The target is a cell wall assembly protein from Gammaproteobacteria, and the chain shown may be a single domain of it. Its binding site is a strongly acidic surface of loops and strands, where aspartates and glutamates surround a few nonpolar side chains. The binder is a nanobody, numbered sequentially rather than by an antibody scheme. All structures and outcomes were computed, so every statement about binding is a prediction and not a measurement.

Target sequence: MDDIIDAEEQILLSLDPEFRQFLLRVSDVVCGSIEPVTVADVNSHTYLPEVAAMAWSLGVSRELIPVCEYQGGYYCADEVGEVVYWKDGEASDEEPWADVWQWAEGVWLDS

Starting nanobody: DVQLQASGGGSVQAGGSLRLSCVASQNISFFKYNGWYRQVPGSQRERVALITDGKPNYAGSVEGRFTISRDNAKNSIYLQMNNLKPEDSAVYYCRAISSQLYWGQGTQVTVSS

Structure prediction before any mutation:
């Protein structure tokens, strides 16, 4: 989908396959109290490249791609597709989620 | 900066054992968590084992056969691999995460039937 490619070109990173499918399949789903990033609306406050720029400026490592802002930190997908929580310039010591779908079941749907 | 040096790979027959080592250039108590990942050509790296604050977690395909551990005195993270199978053949990478993400260079494990 061209929206995925446009986002990847802006951030200079590739999305893992599960994160790509997540963004394509649930871009219009409203669930819980938190909002995952989108690639479908460049004007959204959750537009992935804009959220990534903010997250990186706040100390999230540059190779991480935010999935969702949460409580002043960010859940981020890494280059192997695992989702780690990052706050105050460092990773959380909680176990990473195996992929964005596991994160969605454990965090997003319960928010 | 932080360097991770992985070693201990090699060739072994099915049913055999290998122990991978990953030596860090800094005190490993600095890391939030450590892991071992593996990659076969044409696939993404997949997690094999993770250890956070002494609590290990394993991929289902290796549970009961592999053990991850840390030795703070030697600044090392280990993966003990027992009862190896041909499907365990891959390049294995150690990983550390703190305020940045670090990868070691790969070490090849080849298991022949």
């Amino acid at each position: 989908m061209d929206d995925i490619i446009d986002a990847e070109e802006q951030i200079l990173l590739s999305l893992d396959p599960e994160f790509r499918q997540f963004l394509l399949r649930v871009s219009d789903v409203v669930c819980g109290s938190i909002e995952p990033v989108t690639v479908a609306d460049v004007n959204s406050h959750t537009y992935l490249p804009e959220v990534a720029a903010m997250a990186w400026s706040l100390g999230v490592s540059r190779e991480l791609i935010p999935v969702c802002e949460y409580q002043g930190g960010y859940y981020c997908a890494d280059e192997v597709g695992e989702v780690v929580y990052w706050k105050d310039g460092e990773a959380s010591d909680e176990e990473p989620w195996a992929d964005v779908w596991q994160w969605a079941e454990g965090v997003w749907l319960d928010s | 900066d932080v360097q991770l040096q992985a070693s201990g790979g090699g060739s072994v027959q099915a049913g055999g054992s290998l122990r991978l080592s990953c030596v860090a250039s800094q005190n490993i108590s600095f890391f939030k968590y450590n892991g071992w990942y593996r990659q076969v050509p044409g696939s993404q790296r997949e997690r094999v084992a993770l250890i956070t604050d002494g609590k290990p977690n394993y991929a289902g395909s290796v549970e009961g056969r592999f053990t991850i551990s840390r030795d703070n005195a030697k600044n090392s993270i280990y993966l003990q691999m027992n009862n190896l199978k041909p499907e365990d053949s891959a390049v294995y990478y150690c990983r550390a995460i703190s305020s940045q993400l670090y990868w070691g260079q790969g070490t090849q494990v080849t298991v022949s039937s």

In the starting model, the nanobody's CDR1 and CDR2 lay along the target loop from E90 to P96, and CDR3 reached target E63, L64, D78, W86 and A91. Framework residues Y37 and R47 engaged target E82, W103 met target E79 and V80, and Q44 touched target P17. Mutated positions always refer to the nanobody.

The first step, S98->T/L101->T in CDR3, weakened predicted binding. S98 had formed a backbone hydrogen bond with target A91, and L101 had rested against target E63, L64 and W86. The variant could not be placed reliably. Threonine is shorter and more polar than leucine and bulkier than serine, so either mutation could have been responsible.

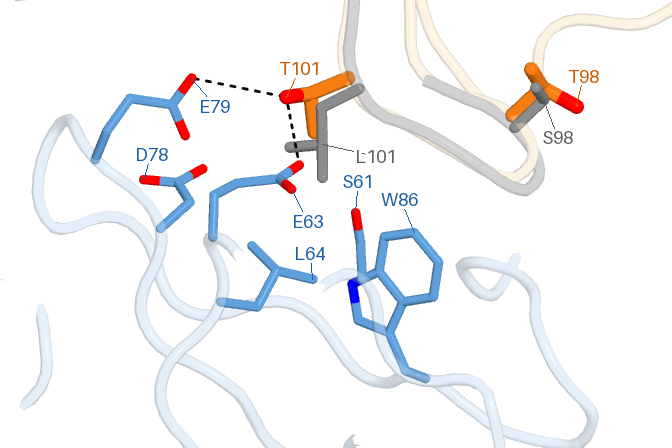
L101->T/S98->T near target E63, L64 and W86, with old side chains gray, new ones orange and target residues blue. Each close-up shows one of several predicted models, with close polar atoms joined by dashes; the description keeps to bonds found in a majority of the models.

With N57->Y/S99->W, the modelled interface deteriorated sharply. N57 in CDR2 had hydrogen-bonded to target E95, while S99 in CDR3 only grazed target W86, G89 and E90. No dependable binding mode emerged to show which aromatic replacement was the problem.

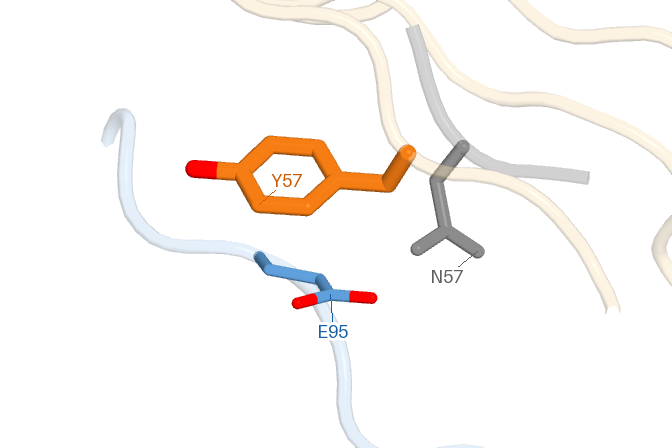
N57->Y beside target E95.

D53->S/S98->G strengthened predicted binding and became the working design. In CDR2, D53 had no stable contact, whereas serine brushed target D93. G98 kept the backbone bond to target A91, which requires no side chain. Removing a negative charge near an acidic loop may have helped, as may glycine's flexibility, but the two were not separated.

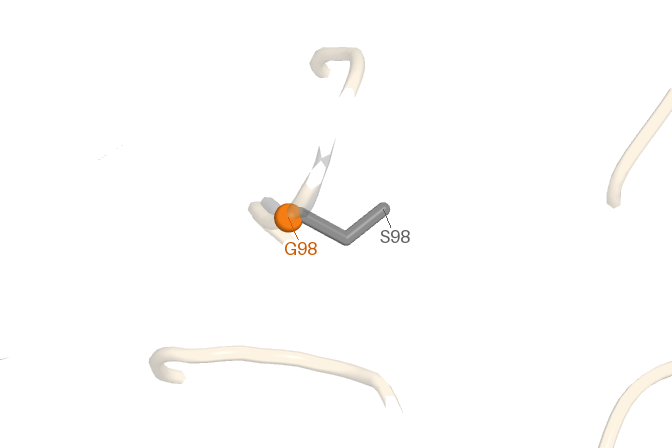
Close-up of S98->G, with no target residue near enough to be drawn.

T52->Y in CDR2 was expected to hurt. Threonine had only skimmed target D93, while tyrosine lay against target E94 and E95 and hydrogen-bonded to E95. However, R47 lost its salt bridge to target E95 and its bond to the target P96 backbone, and K32 lost packing with target E90. The new contacts apparently did not repay these losses.

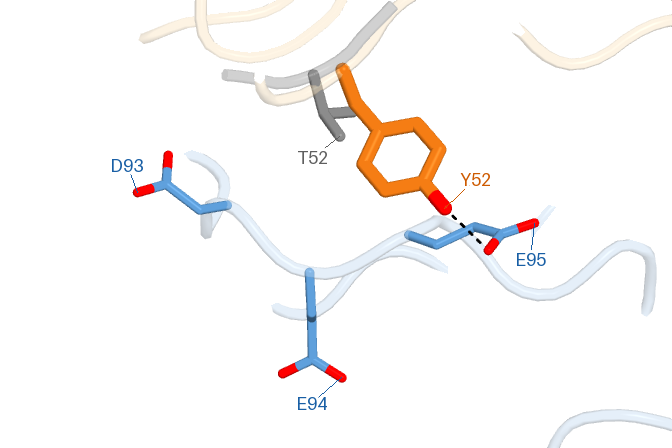
T52->Y among target D93, E94 and E95.

Predicted binding was weaker after K32->N/S99->M. In CDR1, K32 had stretched along target E90, A91 and S92, forming a salt bridge with E90. The neutral asparagine reached only target A91, hydrogen-bonding to its backbone, and M99 remained as peripheral as serine. S53 gained a bond to target D93, but R47 and L50 each lost a contact. The missing charge pair is a plausible cause.

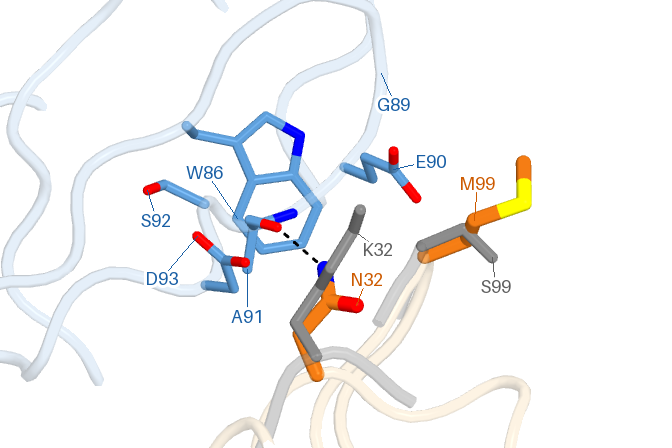
K32->N/S99->M with target W86 and G89 through D93.

Y33->F/L101->P was expected to hurt greatly. Y33 in CDR1 had leaned on target A91 and P96, and L101 on target E63, L64 and W86. Phenylalanine lacks the hydroxyl, while proline shortens the side chain and constrains the backbone. The resulting complex was too uncertain to apportion the damage.

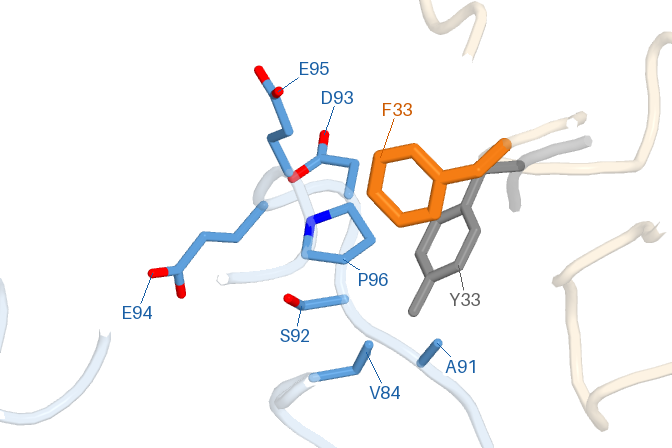
Y33->F beside target V84 and A91 through P96.

For L101->A alone, predicted binding was far weaker, and no reliable placement was found. A methyl group can hardly fill the space leucine occupied against target E63, L64 and W86. Together with the threonine and proline variants, this suggested that the position needs substantial hydrophobic bulk.

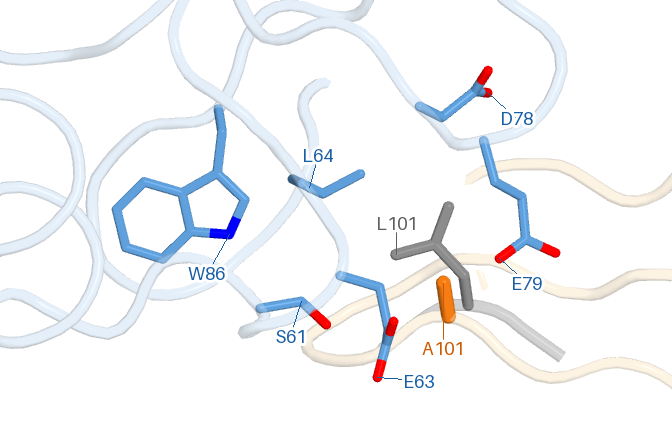
L101->A facing target E63, L64 and W86.

The modelled interface improved with Q100->G in CDR3, which was carried forward. Glutamine had lightly touched target S61 and W86, glycine retained only the touch on W86, and N57 lost its bond to target E95. The contacts do not explain the gain, although a more flexible loop might settle more easily.

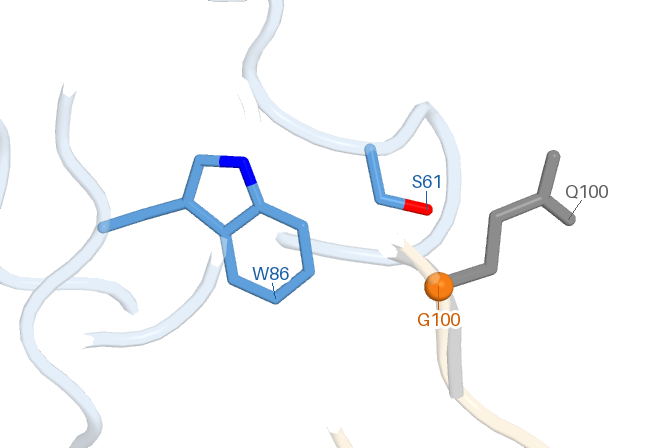
Q100->G near target S61 and W86.

On this new background, T52->Y again weakened predicted binding. Tyrosine exchanged threonine's faint contact with target D93 for packing and a hydrogen bond with target E95, while R47 and L50 both lost their hold on that glutamate. The repetition suggested that a large residue here competes with its neighbours.

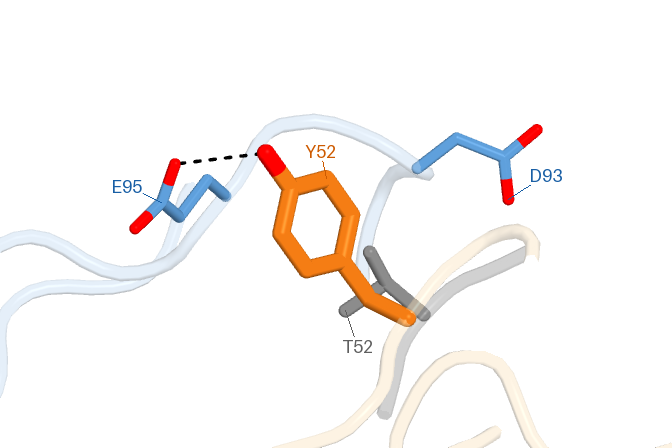
T52->Y next to target D93 and E95.

Y33->L/S99->Y left the modelled interface about as good as before and was not kept. Y33 had contacted target A91, E94 and P96 and bonded to the backbone of target S92 and E94. Leucine lost those bonds but lay against target D93 and P96, and Y99 now pressed on target E90. K32 shifted its packing toward target D93, S53 and N57 gained hydrogen bonds, and L50 left target E95. Gains and losses seemed to cancel.

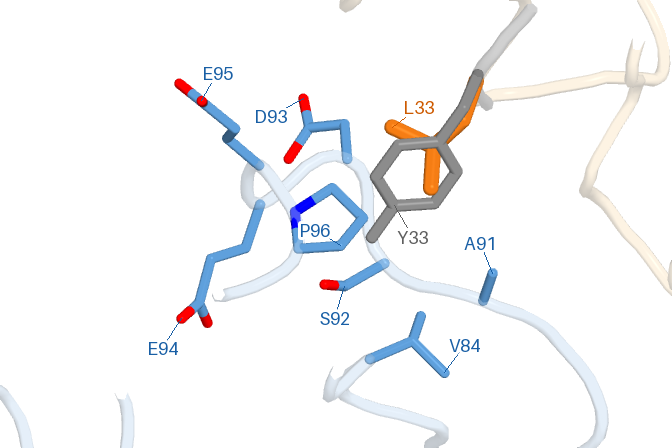
Y33->L with target V84 and A91 through P96.

After Y33->R/I97->L, predicted binding fell steeply. The mutations removed the ring lying over target P96 and reshaped a CDR3 residue in light contact with target W86 and A91. No trustworthy complex resulted, so adding a positive charge was evidently no guarantee, even on this acidic surface.

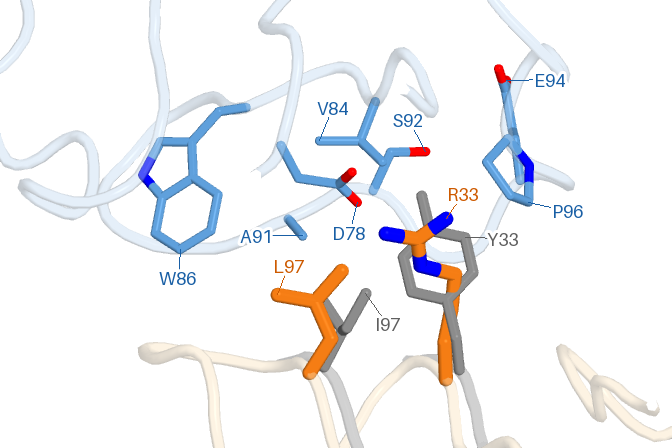
Y33->R/I97->L near target V84, W86, A91 and P96.

G98->L made the modelled interface much worse. Glycine had bonded backbone to backbone with target A91, and the leucine variant could not be positioned with confidence. A bulky, branched side chain may hinder that close approach or the loop shape it requires.

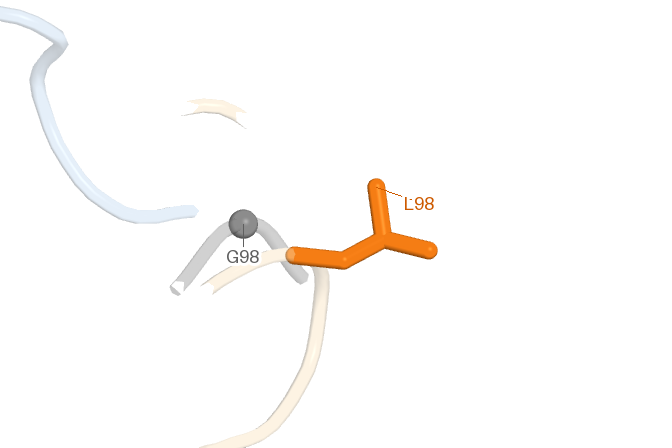
Close-up of G98->L, with no target residue within drawing range.

K32->Y was expected to hurt severely. Lysine had lain along target E90 and A91 and formed salt bridges with target E90 and D93, whereas tyrosine merely rested on target S92 and D93. Y33 and N57 gained hydrogen bonds, though Y33 and L50 lost some packing. As with asparagine, neutral contacts seemed a poor substitute for the charge.

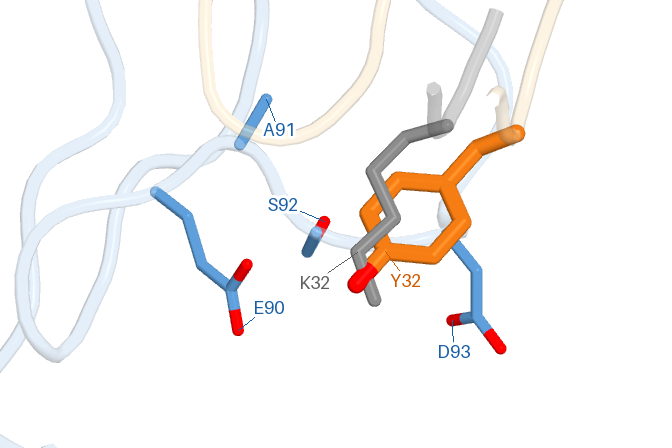
K32->Y along target E90, A91, S92 and D93.

Under Y33->F/R95->Y, the modelled interface deteriorated markedly. The mutations removed both the Y33 hydroxyl, a likely partner for the target backbone, and the charge with which R95 in CDR3 bridged to target D78. The new placement was uncertain, and neither loss could be singled out.

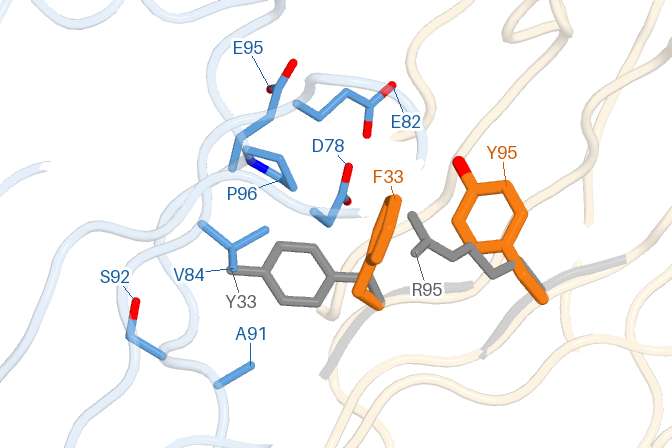
Y33->F/R95->Y laid onto the earlier design's pose, near target D78, E82, A91 and P96.

N34->M/N57->S gave stronger predicted binding and became the working design. Position 34 in CDR1 had no lasting target contact before or after, so any effect there was presumably indirect. N57 had by then only grazed target E95, whereas serine hydrogen-bonded to it, although Y33 lost contact with target A91. The short hydroxyl side chain may suit this glutamate, but its contribution was not isolated.

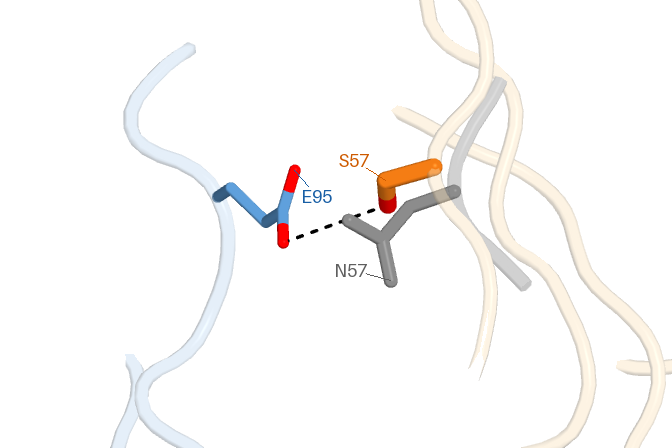
N57->S beside target E95.

G98->Q/S99->N was expected to hurt. Q98 preserved the backbone bond to target A91 and added packing and a hydrogen bond with target E90, while N99 stayed at the margin. L101, however, lost contact with target W86. A larger residue could thus fit at 98, but perhaps at the expense of hydrophobic packing further along the loop.

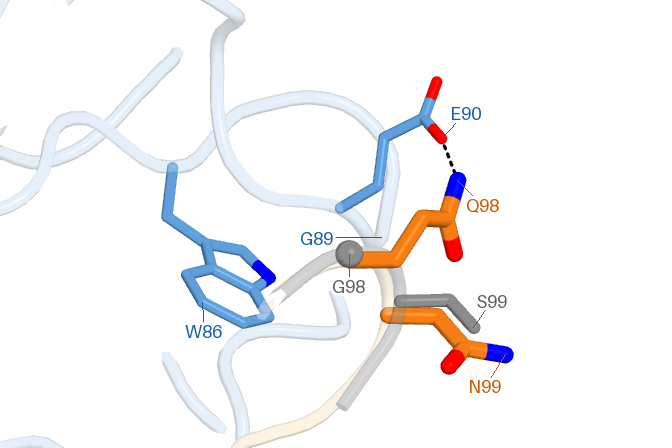
G98->Q/S99->N near target W86, G89 and E90.

The modelled interface deteriorated with R95->K. Arginine had bridged target D78, E79 and E82, while lysine held only D78 and E82. I97 gained packing with target V84 and W86, and K32 with target D93, but L101 lost its contacts with target E63, L64 and W86. Arginine's broad guanidinium group probably spans the acidic cluster better and may help position CDR3.

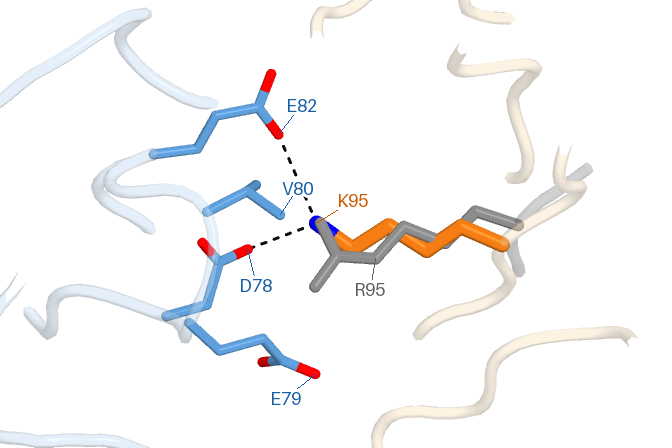
R95->K among target D78, E79, V80 and E82.

I97->V improved the modelled interface and was retained. Valine, like isoleucine, only brushed target W86 and A91, and the one gain was K32 packing against target D93. Removing a carbon may have eased the fit, though the contacts say little about why.

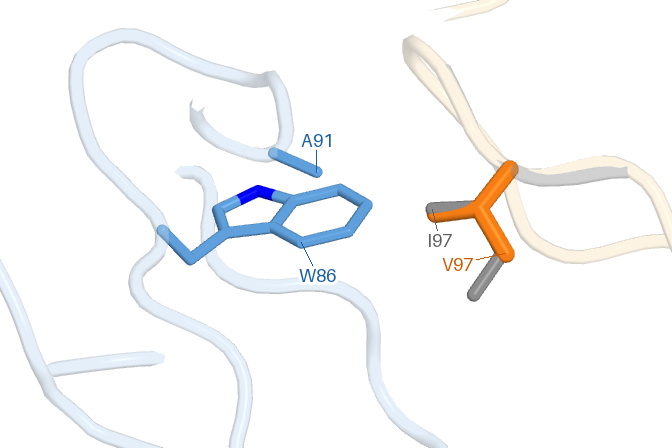
I97->V near target W86 and A91.

Predicted binding was far weaker with L50->H/R95->Y. L50 in CDR2 had rested on target E95 and P96, and R95 had paired with target D78, E79 and E82. The nanobody adopted a different pose, in which H50 just reached the target's S57 and Y95 had no stable partner. Losing both anchors probably left too little to hold the original orientation.

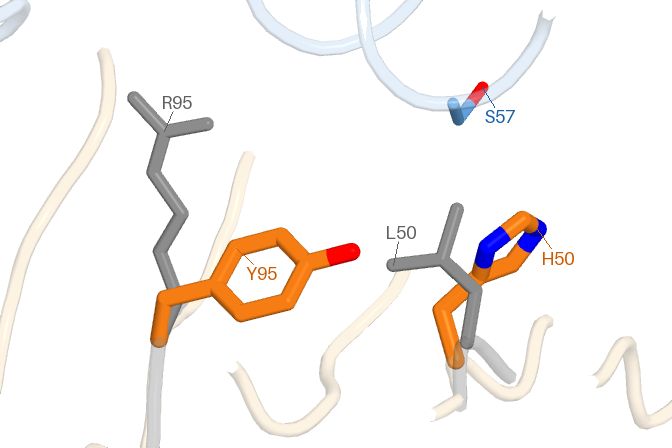
R95->Y/L50->H with the old binder laid onto the new pose, near the target's S57.

The best design overall carried N34->M/D53->S/N57->S/I97->V/S98->G/Q100->G. Its predicted binding was far stronger than that of the starting nanobody, and its interface was modelled with confidence.

Final nanobody: DVQLQASGGGSVQAGGSLRLSCVASQNISFFKYMGWYRQVPGSQRERVALITSGKPSYAGSVEGRFTISRDNAKNSIYLQMNNLKPEDSAVYYCRAVGSGLYWGQGTQVTVSS

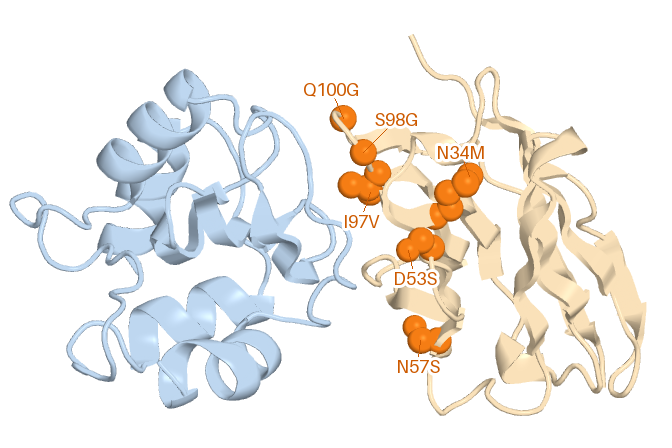
The final complex, with the target pale blue, the nanobody pale orange and side chains that differ from the start as orange spheres.

For this target, the predictions favor positive charges placed at its acidic groups: arginine at nanobody position 95 for target D78, E79 and E82, and lysine at 32 for target E90. They also favor leucine at 101 against target L64 and W86. The rest of the modelled interface rests on Y33 and L50 over target P96, R47 bridging target E82 and E95, and Y37 and W103 hydrogen-bonding to target E82 and E79, although several of these were never varied.

Around these anchors, the predictions favor small side chains: threonine at 52, valine at 97, and glycine at 100 and at 98, whose backbone pairs with target A91. Serines at 53 and 57 and methionine at 34 came with improvements, but only in paired mutations. The changes to avoid, on this computed evidence, are neutralizing 32 or 95, swapping arginine for lysine at 95, shrinking 101, and adding bulk at 52 or 98, where new contacts can come at the cost of established ones.